# Side-chain preferences of a minibinder against a TfoX/Sxy family protein

The target was a bacterial protein of the TfoX/Sxy family, possibly represented here by a single domain. Its site comprised strands bearing methionines and aromatic residues, neighbouring loops, and a lysine-rich helical segment. The binder was a helical protein of 83 residues.

Target sequence: MPERNAFVDHCLALLAPLGPVAPRAMFGGWGFFLDGNMFGLIAYGQLYLKADQASIETFAAAGSEPFVYEGKGKPVTMSYWRAPEDAMEAPDALLPWAELAVAAARRGAAKKNKTKKPARQRKTPRLS

Starting binder sequence: SKEKERREAIQDLNMFMTKIYGDLPSNKEIDEFVASVKKAYPNFIKEAIKITEEMLIEDADVMSPEVRAKFLHLKEQLEKQLQ

The two are predicted to dock like this:
Amino acid sequence: MPERNAFVDHCLALLAPLGPVAPRAMFGGWGFFLDGNMFGLIAYGQLYLKADQASIETFAAAGSEPFVYEGKGKPVTMSYWRAPEDAMEAPDALLPWAELAVAAARRGAAKKNKTKKPARQRKTPRLS
Amino acid sequence: SKEKERREAIQDLNMFMTKIYGDLPSNKEIDEFVASVKKAYPNFIKEAIKITEEMLIEDADVMSPEVRAKFLHLKEQLEKQLQ
């Protein structure tokens, strides 16, 4: 029974200038999709944004770091970097970072040669 | 503590499945994850297979061929841990 919490709604409000961002409940967390491509995720109460070779240095220069999940198994890393803290203050502060994320997601999707329908919020993942 | 261990194992798997959607990891990365699950949570393998199978069914409509191939690879490698 995961419900969309206040932080998901806050992130959606900040991301609104991108267009119809779709939140999707994913395995006990949330992903953000635009045009069927995941460009953001929420972990540990923070927004992480997709980066690639074109944008990693920009995130690093702002003092951000990549997402690492440290369970008992091997750590899980993703090419998603924390949105800088000051970027989370307003939509126009976040927008440049969010556009980098969408561009990275589009570059990744281009090698797949596919267009997907916008993701819809789906029911609670059944994991327990 | 068994329930805590199970919840931790589910969270590890959940994060990796999110990685499949977000980063499309290589098959080598998937193999390494499966090995780490076997080492850390040997009694979780059957449940991990079930969770992966359920995801392949529930997300069939939205799962790209590339993502589906990675989930299938994850399932196959988990199944090998039972042999």

All structures and effects on binding were computed rather than measured. Each mutant carried one swap and was compared with the running best from which it was made.

## The first helix and its surroundings

Swapping threonine 18 to methionine, in the binder's first helix, made predicted binding stronger. Threonine had touched only target Met78, whereas methionine also reached Met26, Phe27 and Met38. The longer, nonpolar side chain probably filled this hydrophobic patch more fully, outweighing a lost backbone hydrogen bond between binder Asp12 and target Tyr69. This mutant became the running best.

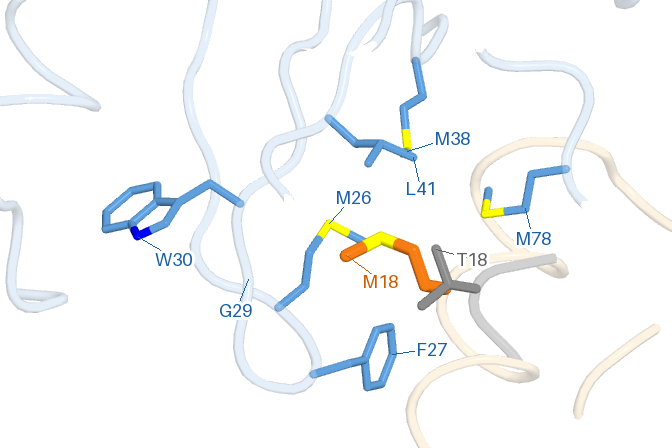
Threonine 18 (old side chain, gray) to methionine (new, orange), with target residues in blue, including Met26, Phe27, Met38 and Met78. The close-ups each come from a single predicted structure, whose polar contacts are dashed; the text counts only contacts that most of the models share.

The swap of glutamine 11 to glutamate, in the same helix, was predicted to be tolerated, without benefit, and was not kept. Glutamate stayed against target Tyr69 and added a hydrogen bond to target Tyr44. Other contacts both formed and broke, and the changes may have offset one another.

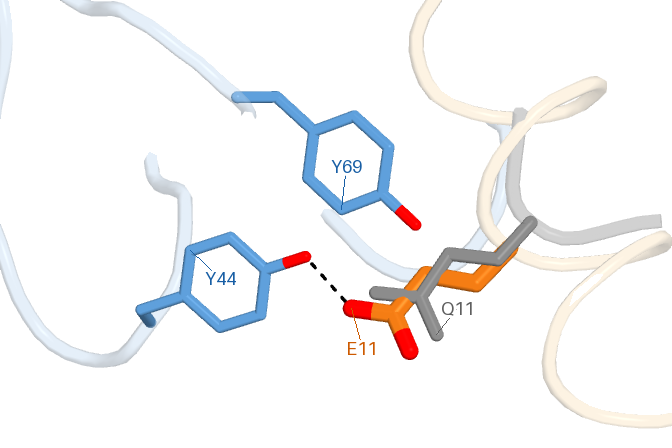
Glutamine 11 to glutamate, beside target Tyr44 and Tyr69.

Changing tyrosine 21 to methionine, near the end of the first helix, was predicted to improve binding and was carried forward. Tyrosine had hydrogen-bonded to target Arg24 and lain against Arg24, Met26, Phe27 and Phe33, while methionine met only Phe27 in this model. However, target Arg24 gained a backbone hydrogen bond with binder Glu58 and a salt bridge with binder Asp61, and binder Glu8 paired with target Lys72. Removing the bulky ring may have let other parts of the binder settle closer.

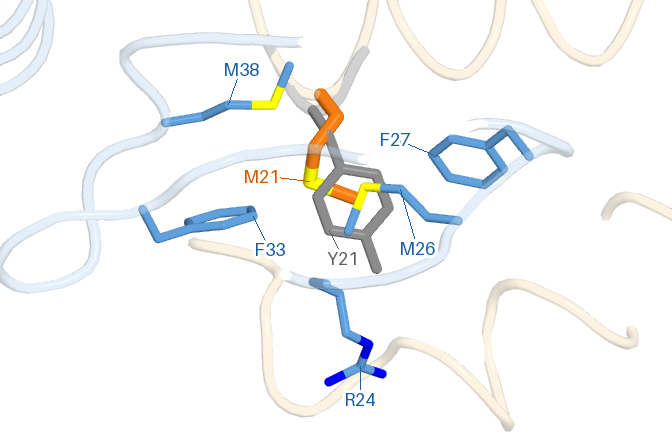
Tyrosine 21 to methionine, with target Arg24, Met26, Phe27, Phe33 and Met38.

In the second helix, serine 36 to alanine left predicted binding essentially unchanged, and serine was retained. Both residues rested against target Gly73, which suggested that the hydroxyl group contributed little.

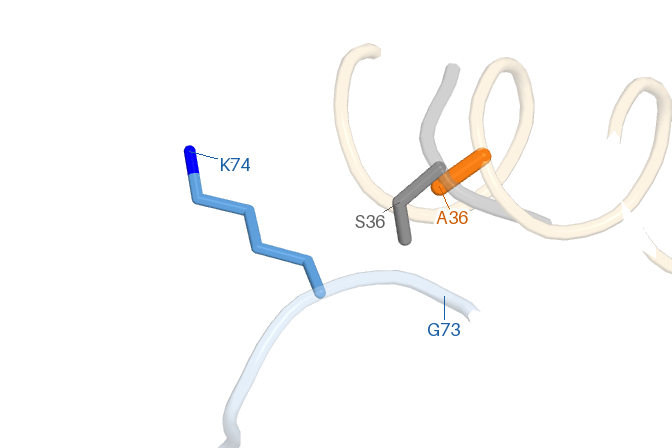
Serine 36 to alanine, near target Gly73 and Lys74.

Predicted binding was weaker after the reverse swap of methionine 18 to threonine. Methionine had spanned target Met26, Phe27, Gly29, Met38 and Met78, of which threonine kept only Met78. This supported the value of hydrophobic reach, now in the presence of binder Met21, and Met18 stayed.

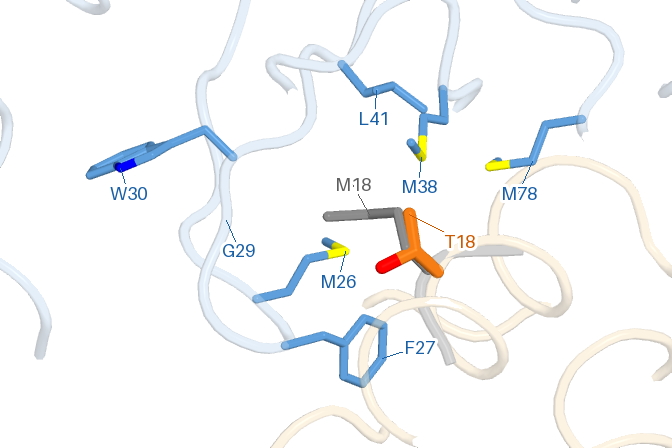
Methionine 18 to threonine, among target Met26, Phe27, Gly29, Met38 and Met78.

The glycine 22 to arginine swap was predicted to be severely damaging and was discarded. Glycine had made backbone hydrogen bonds with target Lys50 and Tyr80. The mutant could not be placed reliably on the target, so its contacts were unknown. Plausibly, a large cationic side chain could not be accommodated where the binder's backbone approached so closely.

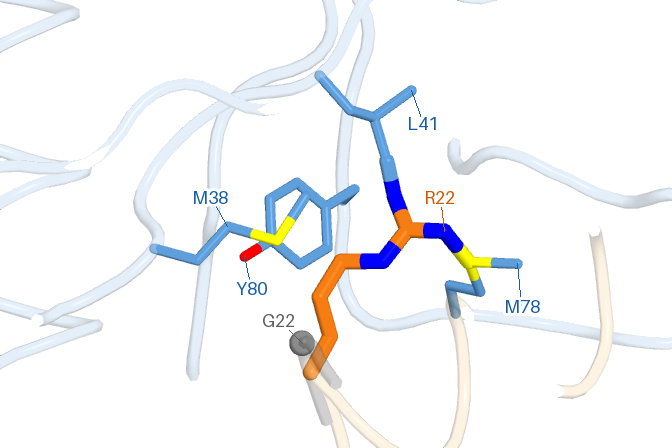
Glycine 22 to arginine, with target Met38, Leu41, Met78 and Tyr80.

## The target's lysines and the strand around Thr77

Leucine 24 to tyrosine, in the loop after the binder's first helix, was predicted to be neutral, and the running best stood. Either side chain lay against target Lys112, and the aromatic ring found no additional partner.

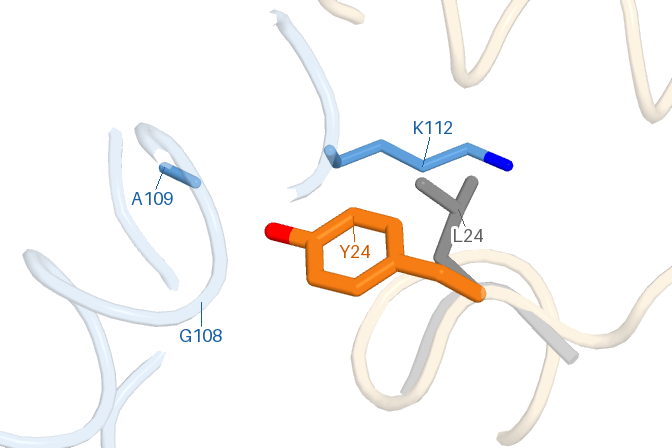
Leucine 24 to tyrosine, beside target Gly108, Ala109 and Lys112.

Early in the first helix, swapping glutamate 8 to isoleucine made no appreciable difference to predicted binding. The salt bridge to target Lys72 disappeared, and isoleucine only grazed Tyr69 and Lys72. The ion pair was probably worth little, as is common where water competes for the charges. Glutamate was retained.

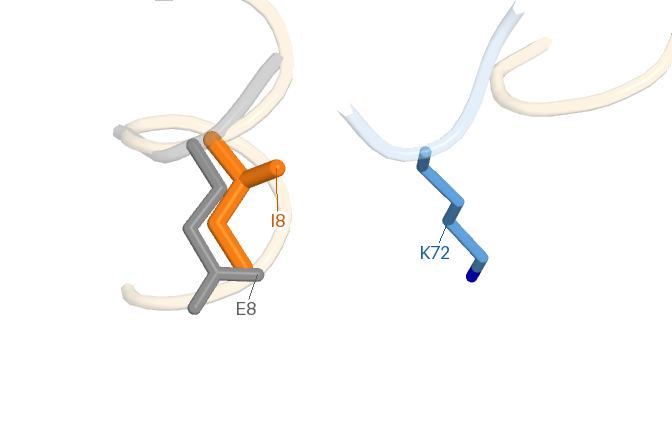
Glutamate 8 to isoleucine, near target Lys72.

The swap of lysine 19 to isoleucine, also in the first helix, was predicted to impair binding and was dropped. Isoleucine preserved the packing against target Val76 and Met78 but could not replace lysine's hydrogen bond to the backbone of Thr77. Nearby packing also suffered, including that of binder Met18 against target Met78. Lysine seemed to offer both a useful hydrocarbon stem and a hydrogen-bond donor at its tip.

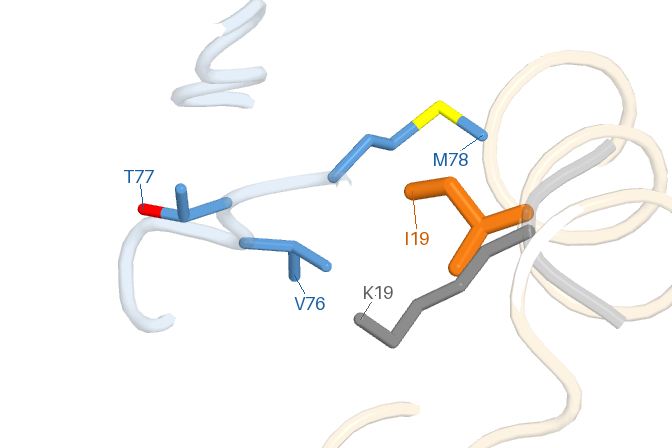
Lysine 19 to isoleucine, alongside target Val76, Thr77 and Met78.

A leucine 24 to methionine mutant matched the running best in predicted binding and was not adopted. Like leucine and tyrosine, methionine leaned on target Lys112, a contact that appeared insensitive to side-chain shape.

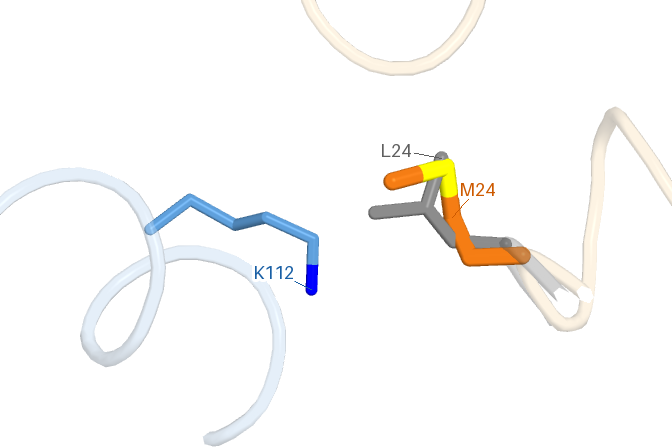
Leucine 24 to methionine, beside target Lys112.

With lysine 19 swapped to glutamate, predicted binding was much weaker. Glutamate still touched target Met78 and formed a hydrogen bond to Tyr69, but lost Val76 and the Thr77 backbone. Binder Asp12 also lost a hydrogen bond to target Tyr69. Like isoleucine, a carboxylate cannot donate to a backbone carbonyl, and the charge reversal and disturbance around target Tyr69 may explain the larger penalty. Lysine stayed.

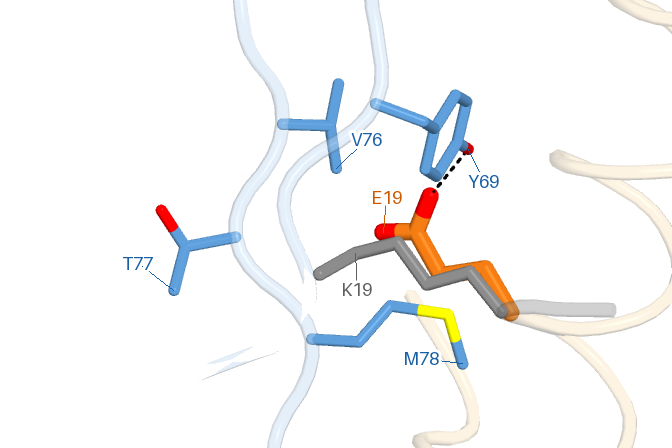
Lysine 19 to glutamate, with target Tyr69, Val76, Thr77 and Met78.

Serine 36 to histidine was predicted to be tolerated but did not displace the running best. The ring extended the contact from target Gly73 to Lys72, while binder Asp12 lost its hydrogen bond to that lysine's backbone. The two changes may have balanced.

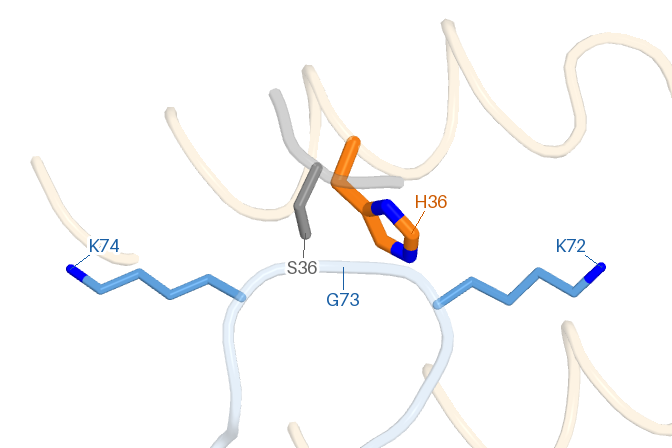
Serine 36 to histidine, near target Lys72, Gly73 and Lys74.

## The surface around target Phe27 and Lys50

The first-helix swap of methionine 17 to isoleucine was predicted to impair binding greatly and was rejected. Methionine had rested on target Phe27, which isoleucine scarcely reached, and binder Met18 and Met21 lost their contacts with that ring too. Hydrophobicity alone was apparently insufficient, and the shorter, β-branched side chain may have unsettled the whole cluster.

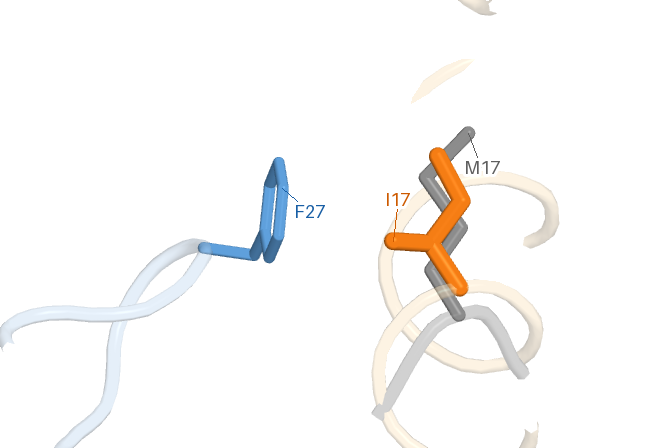
Methionine 17 to isoleucine, beside target Phe27.

At the end of the first helix, aspartate 23 to valine weakened predicted binding, so aspartate remained. Valine still lay against target Met78 and Tyr80 but gave up the salt bridge to Lys50 and the hydrogen bond to the Ser79 backbone. Nonpolar contact probably could not compensate for these two polar interactions.

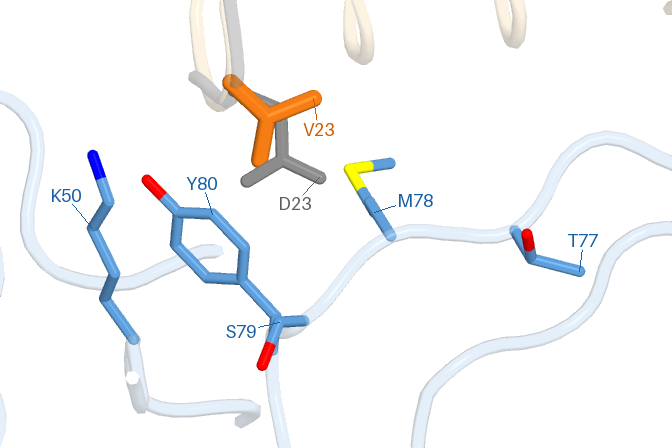
Aspartate 23 to valine, with target Lys50, Met78, Ser79 and Tyr80.

In the third helix, aspartate 59 to leucine was predicted to be advantageous, and this mutant became the running best. A salt bridge with target Arg24 gave way to packing against both Arg24 and Phe27. In addition, binder Met21 reached target Phe33, and binder Gln11 hydrogen-bonded to target Tyr44. Leucine likely extended the hydrophobic cover of Phe27, while binder Asp61 could still supply a countercharge to the arginine.

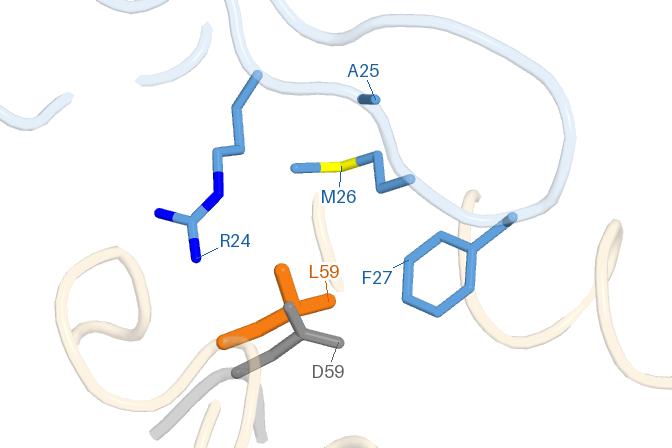
Aspartate 59 to leucine, with target Arg24, Ala25, Met26 and Phe27.

Swapping methionine 21 to isoleucine was predicted to be damaging, and methionine was kept. By this stage it touched target Met26, Phe27, Phe33 and Met38, whereas isoleucine reached only the first two. Binder Leu59 also lost contact with target Arg24. Together with the tyrosine comparison, this suggested that a long, flexible chain fitted better than either a branched one or a rigid ring.

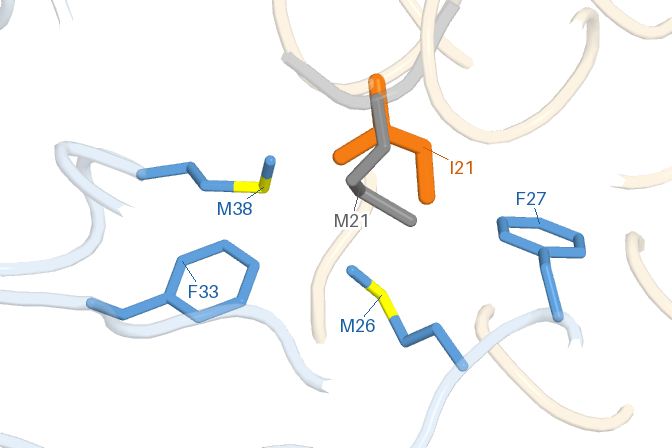
Methionine 21 to isoleucine, among target Met26, Phe27, Phe33 and Met38.

## The loop around target Tyr69

Predicted binding was about the same after methionine 15, midway along the first helix, was swapped to phenylalanine. The ring maintained the contacts with target Phe67 and Tyr69 and added Tyr44. Binder Met18 and Met21, however, lost touch with target Gly29 and Phe33, respectively, perhaps cancelling any gain. The swap was not carried forward.

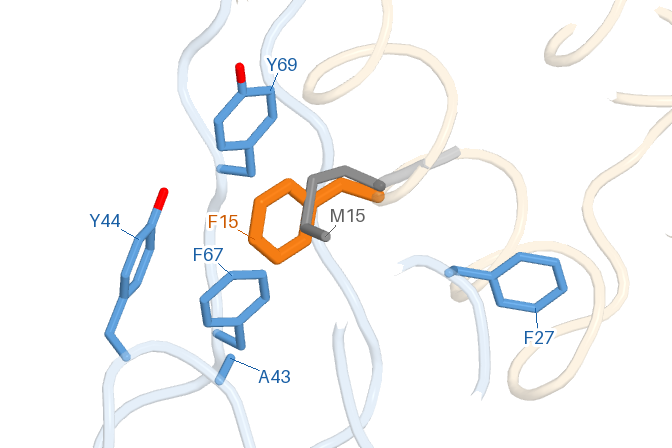
Methionine 15 to phenylalanine, with target Tyr44, Phe67 and Tyr69.

The charge reversal of glutamate 8 to lysine was predicted to be neutral, leaving the running best unchanged. In place of the salt bridge to target Lys72, the new side chain made only glancing contact with Tyr69 and Lys72. As with isoleucine, the ion pair appeared dispensable.

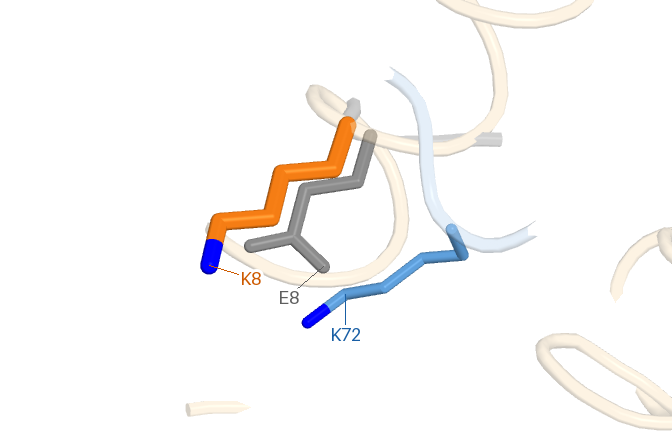
Glutamate 8 to lysine, near target Lys72.

## The interface as a whole

The best design overall combined threonine 18 to methionine, tyrosine 21 to methionine and aspartate 59 to leucine. Its predicted binding was much stronger than that of the starting design, and its interface was modelled with confidence.

Final binder sequence: SKEKERREAIQDLNMFMMKIMGDLPSNKEIDEFVASVKKAYPNFIKEAIKITEEMLIELADVMSPEVRAKFLHLKEQLEKQLQ

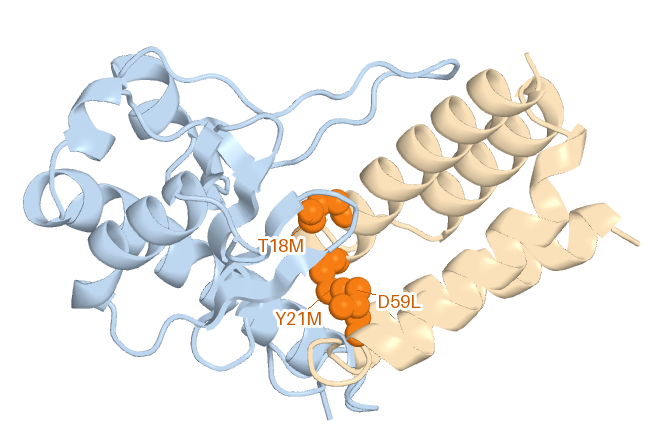
The final complex, with the target in pale blue, the binder in pale orange and the side chains that differ from the start as orange spheres.

The predictions favored a hydrophobic cluster around target Phe27 and the adjacent methionines, formed by binder Met17, Met18, Met21 and Leu59. Long, unbranched side chains suited the first three positions. At position 59, leucine was preferred even to a salt-bridging aspartate.

Beside this cluster, the predictions favored specific polar contacts: binder Lys19 donating to the backbone of target Thr77, binder Gly22 lying close to target Lys50 and Tyr80, and binder Asp23 engaging target Lys50 and Ser79. Binder positions 8, 11, 15, 24 and 36 accepted the swaps tested without clear gain or loss. Salt bridges thus had to be judged in context, since replacing the acidic partner was predicted to be costly at position 23, neutral at 8 and beneficial at 59.

The choices to avoid, according to the predictions, were above all isoleucine at binder position 17, glutamate at 19 and arginine at 22. Threonine at 18, isoleucine at 19, tyrosine or isoleucine at 21, and valine at 23 were also disfavored.